Shaping a nanobody against xanthine dehydrogenase

The target is a Verrucomicrobiota protein annotated as xanthine dehydrogenase, possibly a single domain of it. The site combines a helix near its N-terminus, a helix in its second half, and neighbouring strands and loops.

Target sequence: MASDFISDFQEARASGQPYVVVTVVQTQGSVPRHPGAKMIVFRDGSISGTVGGGKFESLVIGEAKERLKDGQNLLKKYPLREGETESFGAICGGEVTLWFEPHKRAPVLLLVGAGHCAQAIAQLAAVCGFHVTVVDDRKEWTEACPGVHRRVTEQSPQTVIRSQHWSGEDAIVLVSRNFMIDRDALEEAIKIRDVGYLGMIGSRKKVLQVYDELKVQGVRKEQLDRVYAPIGLDIGSDTPAEIAVSVMAEILQVLRKAKGAHLKISS

Starting nanobody: QVQLQESGGGLVQPGGSLRLSCAASGSLFGFLPVGWYRQPPGKQREWVATIFTDGDTKYADSVKGRFAISRDNAKNTVYLQMNDLKPEDTAVYYCNAFNVLRDSWGQGTQVTVSS

Structure prediction before any mutation:
């Protein structure tokens, strides 16, 4: 017996990859699997579970890949033909109805740093529906972060940044205990094309110093132009909690492509 | 769930070589970077090497030039080739498959370098 579906589904969710759950929902005649059988299909065509094997399964994998592109659910019937399934005593002339359900993971917010501002940001980000991961080698500080889904103390920020397939719904936030950690993380993070938001804490003076150092090392201006630094909207924030509101508002504005203007109307 | 099993540890003389294997189950192995870590007797676990999904590799300074990490995605396996072994390389070696959302650790394999 292979692994059960629940374990495979949890692993798929944790992978950071999009996937499609394919379910046998109805059958007629001789078929290789009963209703309720499931398969998970990933972007590269790899699978967990099965819906019957053979050429039939290859056709289903192809359909699932199309559902990853358009994000749409699909209910589709398949007539079974000779040679299209594994040999279980199955007979040509059966029919299988499949439900295709594409899944996205929750958006990820990566915090580099676990200080007071990071802790406030983590809490608010979790309320906003982000999967929050914090990276700081000081275990006690990461344990103090409220609302965090994952705490990383044994990998460097650069390694964690490189470990993820990022999307335009994700955010990277550099708010560590010193700007050298943030600079080194930024050098790695600016190589990522697809992350939706990249921001770094610091005074204007420190941000410019970091940018100058990175340019000496060959980083191009256009790579830096996408960075939101100093991080956050200018709302007069002062406390860590207020800074977190400023940061999260900027992240949401950027990810949603919003103007950030007042909604008030004229009388 | 990715399940990991290390193998290839053992006793070797200084200057010798060993190749560790980290075999994985599950369809998601090719989507994850893999790291090797080691825990010397009485010490905290320390990083050794990482191979990323694009094939790029990074090494701790203490093993650079002596160890080589590689992966075979068709076999769901990552290898650590260890050459010119020294007594200070004695440790339990663990593999770890990880991303921002999760990690999985193997149970470890003992490497002992002694005359």

All structures and outcomes here are computed predictions, untested by experiment. Numbering runs sequentially along each chain, with no antibody scheme. Each candidate is compared with the parent, the best design so far.

The first candidate combines Leu32→Phe, Phe52→Leu and Asn96→Gly. In the binder, Leu32 in CDR1 has no lasting contact, Phe52 in CDR2 rests on target Thr159 and Arg162, and Asn96 in CDR3 hydrogen-bonds to target Gln155. Would it be predicted to bind less well than the parent? Yes, far less well. No reliable pose emerges, so the loss cannot be traced to any one replacement.

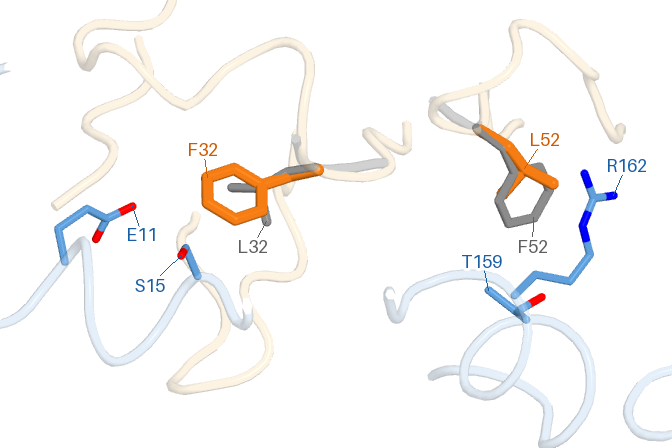
Phe52→Leu and Leu32→Phe on the parent's pose near target Glu11, Ser15, Thr159 and Arg162, with old side chains gray, new ones orange and target residues blue. In every panel, a dashed line is a polar contact in that particular model; the text follows the consensus of the predictions, so the two can differ.

Leu32→Tyr alone changes that unengaged CDR1 leucine. Does the modelled candidate still hold onto the target as well as before? Yes, and even better, so it becomes the parent. Tyr32 lies against target Ser15 and hydrogen-bonds to the backbone of Ala14 and Ser15. Its ring probably carries the hydroxyl to the end of the helix, where backbone groups are free to bond.

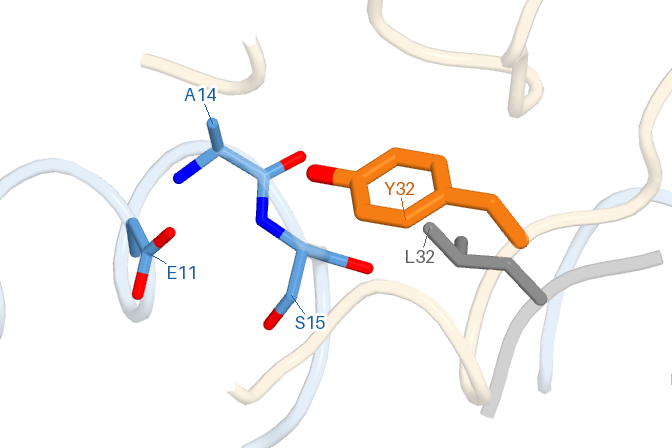
Leu32→Tyr beside target Glu11, Ala14 and Ser15.

Val100→Gln alters a CDR3 residue nestled among target Val108, Thr133, Val160 and Gln164, its backbone bonded to Thr133, Arg150, Ser163 and Gln164. Is the candidate likely to gain or lose affinity? Likely neither: predicted affinity holds, and the parent stays. The binder adopts a different pose, with Gln100 only grazing target His149, Arg150 and Arg151, so the tie does not show that glutamine fits valine's niche.

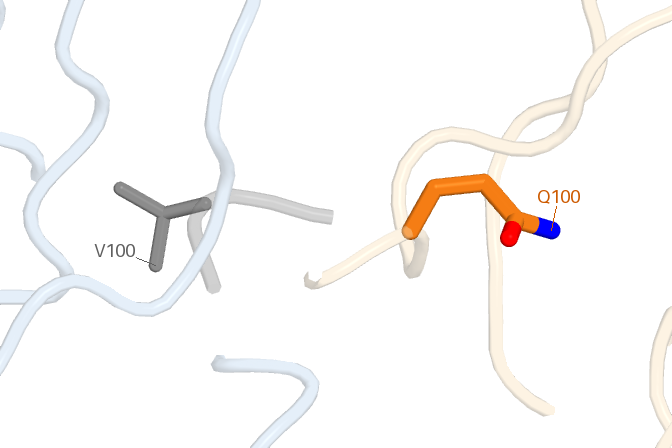
Val100→Gln, with the parent laid onto the candidate's pose and no target residue near enough to draw.

Asn99→Thr replaces a CDR3 asparagine that hydrogen-bonds to the backbone of target Ala14 and Ser15, while its own backbone bonds to Arg150. Would this help or hurt the predicted interaction? It hurts badly, and the binder has no dependable placement. Threonine, shorter and branched, may be unable to reproduce the amide's bonds.

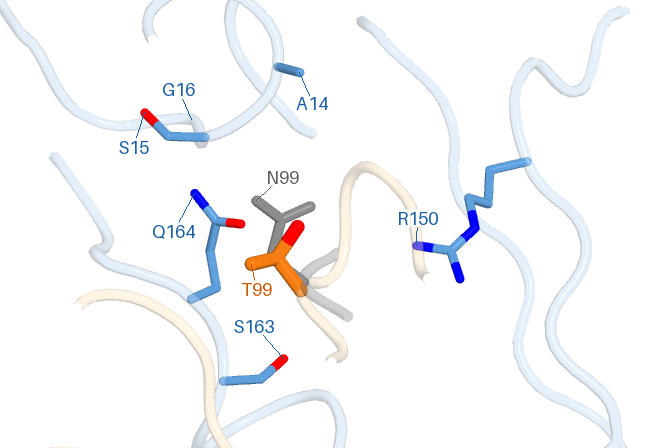
Asn99→Thr near target Ala14, Ser15, Arg150 and Ser163.

Phe98→Tyr adds a hydroxyl to a CDR3 ring that sits against target Thr159 and Ser163. Would this candidate be expected to bind less well than the parent? Yes, much less well. Tyr98 hydrogen-bonds to Ser163 and leans on Arg150, and the pose shifts. Binder Trp47 and Phe52 gain contacts, but CDR1 loses links to target Glu11, Ala12 and Ala14. Accommodating the hydroxyl seems to cost more elsewhere than it returns.

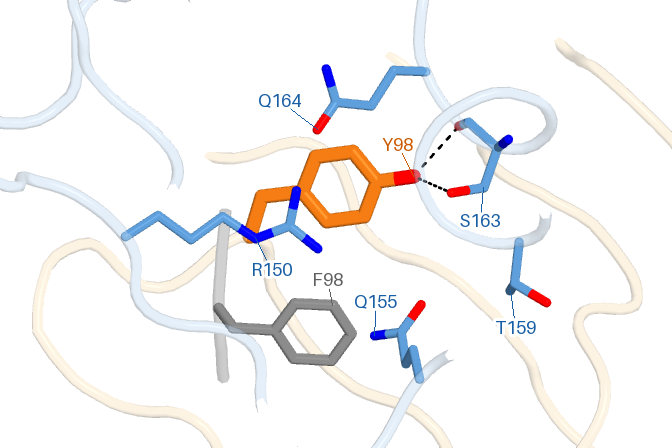
Phe98→Tyr among target Arg150, Gln155, Thr159 and Ser163.

Asp56→Arg, Val100→Ile and Leu101→Tyr come together. Asp56 in CDR2 forms a salt bridge with target Arg162, Val100 fills its niche by target Val108 and Val160, and Leu101 in CDR3 touches target His131. Does the modelled binder hold on as well as before? No, far less well, and its pose is uncertain. Charge repulsion at Arg162 and crowding around CDR3 are both plausible, but neither is tested separately.

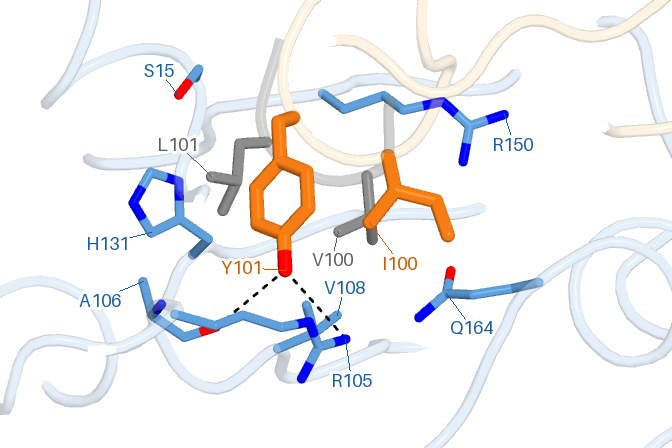
Val100→Ile and Leu101→Tyr near target Val108, His131, Arg150 and Gln164.

Tyr32→Phe removes the hydroxyl from the CDR1 residue bonded to the backbone of target Ala14 and Ser15. Is affinity likely to rise or fall? It is predicted to fall steeply. Phe32 still lies against Ser15, but the hydrogen bonds are gone, which suggests that tyrosine's advantage depends on its hydroxyl.

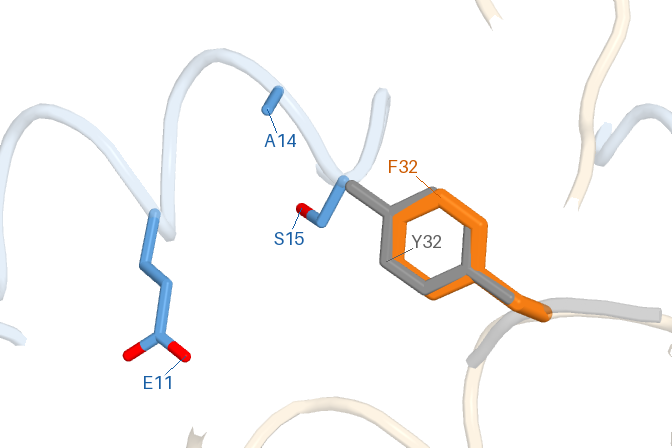
Tyr32→Phe beside target Glu11, Ala14 and Ser15.

Asn99→Leu puts a hydrocarbon of similar size in place of the CDR3 amide that bonds to target Ala14 and Ser15. Would that help or hurt the computed interaction? It hurts greatly, leaving no trustworthy pose. Taken with the threonine result, this implies that the position needs both asparagine's shape and its polarity.

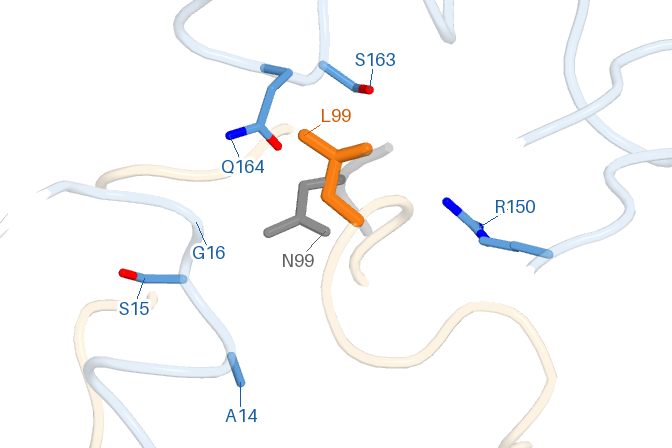
Asn99→Leu on the parent's pose near target Ala14, Ser15 and Arg150.

Lys58→Tyr removes a positive charge in CDR2 that lies close to the target's positive Arg162. Would predicted binding be weaker than the parent's? Yes, far weaker, with no convincing pose. The contacts do not explain this, since separating like charges would ordinarily be favorable.

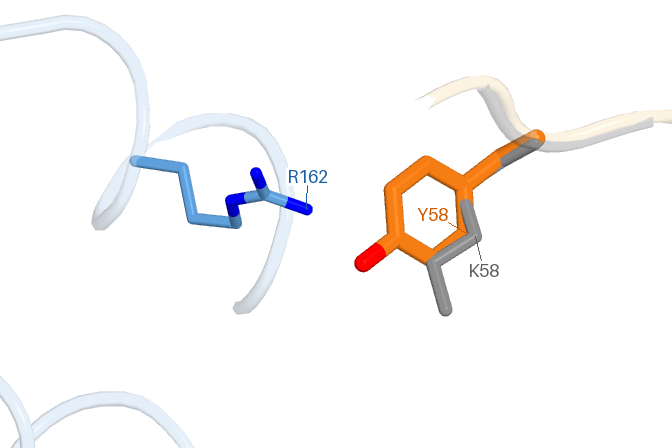
Lys58→Tyr on the parent's pose beside target Arg162.

Arg102→Phe changes a CDR3 residue resting on target Ala14. Is the candidate predicted to hold on as well as before? Yes, about as well, and the parent is kept. Phe102 only brushes target Ala14 and Arg150, while binder Val100 gains contact with target Trp166. The arginine's charge appears to matter little.

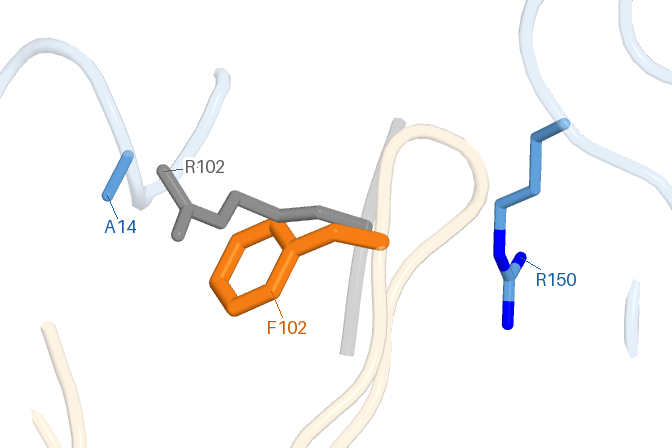
Arg102→Phe near target Ala14 and Arg150.

Gly26→Tyr, Leu28→Lys and Phe31→Thr all fall in CDR1. Gly26 scarcely reaches target Glu11, Leu28 lies against Glu11, Ala12 and Phe42, and Phe31 covers Gln17 and Phe42. Is this candidate likely to gain or lose affinity? It is predicted to lose affinity. Tyr26 meets target Asp8 and Glu11, and Lys28 keeps Phe42 and bonds to Ser46, but Thr31 only skims Gln17. Despite some gains elsewhere, binder Tyr32 loses its bonds to the target backbone. That loss and thinner hydrophobic packing may be responsible, though no single replacement can be blamed.

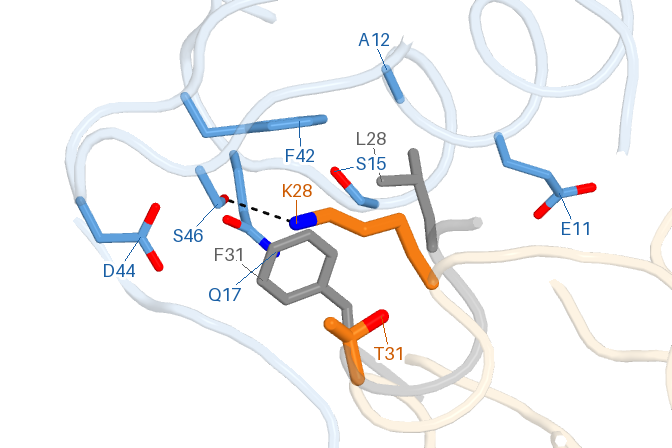
Leu28→Lys and Phe31→Thr near target Glu11, Gln17, Phe42 and Ser46.

Phe98→Leu trades the CDR3 ring on target Thr159 and Ser163 for a smaller side chain. Would it help or hurt the modelled interaction? It hurts severely. Leu98 keeps only Ser163, and although contacts appear elsewhere, binder Tyr32 and Val100 lose hydrogen bonds. With tyrosine also faring poorly, phenylalanine's exact fit probably helps seat both loops.

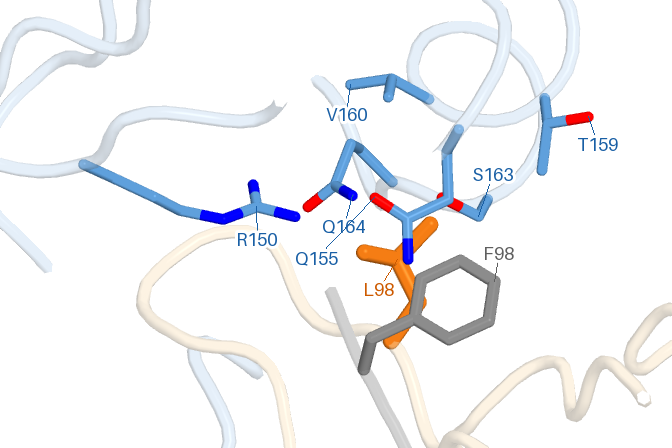
Phe98→Leu among target Gln155, Thr159, Val160 and Ser163.

Gly30→Arg adds a long, charged side chain at a CDR1 position with no regular target contact. Would the candidate be expected to bind less well than the parent? No, it is predicted to bind better, and it becomes the parent. Arg30 hydrogen-bonds to target Ser46, and its charge probably suits the nearby Asp44.

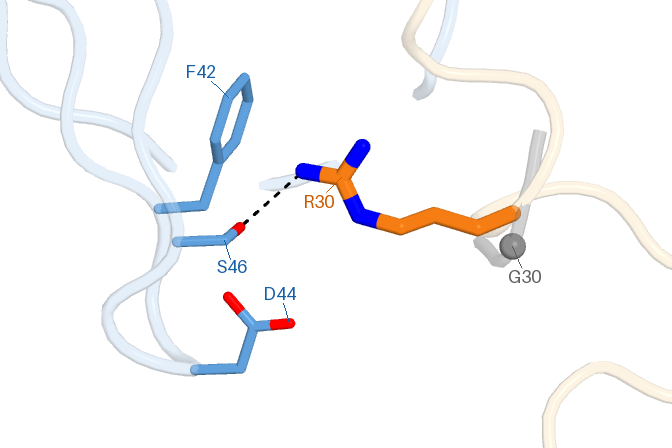
Gly30→Arg near target Phe42, Asp44 and Ser46.

Phe29→Leu, Leu101→Ile and Asp103→Ser span two loops. Phe29 in CDR1 has no stable contact, while in CDR3 Leu101 touches target His131 and Asp103 forms a salt bridge with target Arg150. Does the modelled candidate hold on as well as before? Yes, and even better, so all three are carried forward. Leu29 remains unengaged, Ile101 reaches target Val108 as well as His131, and Ser103 hardly meets Arg150. Binder Asn99 gains contact with target Ser163, while Tyr32 loses its bond to Ala14 and Val100 its bond to Arg150. Better hydrophobic packing may outweigh the losses, but the credit belongs to the set.

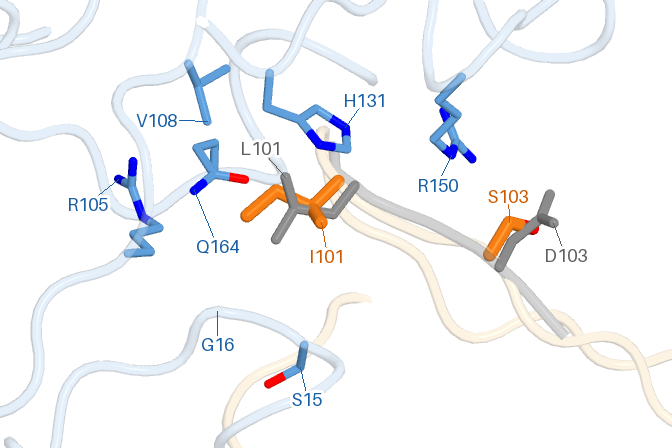
Leu101→Ile and Asp103→Ser near target Val108, His131 and Arg150.

This candidate is the best overall, carrying Phe29→Leu, Gly30→Arg, Leu32→Tyr, Leu101→Ile and Asp103→Ser. It is predicted to bind far better than the start, with a confidently modelled interface in which Arg30 also forms a salt bridge with target Asp44.

Final nanobody: QVQLQESGGGLVQPGGSLRLSCAASGSLLRFYPVGWYRQPPGKQREWVATIFTDGDTKYADSVKGRFAISRDNAKNTVYLQMNDLKPEDTAVYYCNAFNVIRSSWGQGTQVTVSS

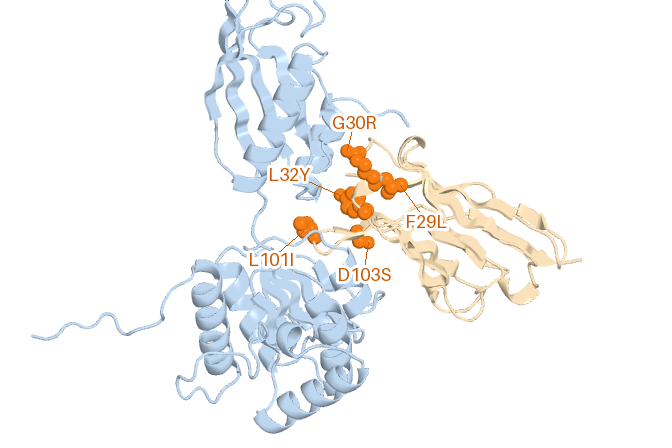
The final complex, with the target pale blue, the binder pale orange and side chains that differ from the start as orange spheres.

The predictions favor a CDR1 with hydrophobic Leu28 and Phe31 around target Phe42, an arginine at 30 reaching target Asp44 and Ser46, and a tyrosine at 32 offering its hydroxyl to target Ser15. In CDR3 they favor phenylalanine at 98, asparagine at 99, and aliphatic side chains at 100 and 101 against target Val108, with the backbone of 100 hydrogen-bonded to the target. The best design also keeps binder Phe52, Asp54, Asp56 and Lys58 around target Arg162.

Binder position 102 appears tolerant, and the salt bridge from 103 can be given up, at least alongside the accompanying replacements. The predictions argue against removing the hydroxyl at 32, adding one or losing the ring at 98, replacing the amide at 99, or assuming that Lys58 is expendable because it sits near a like charge.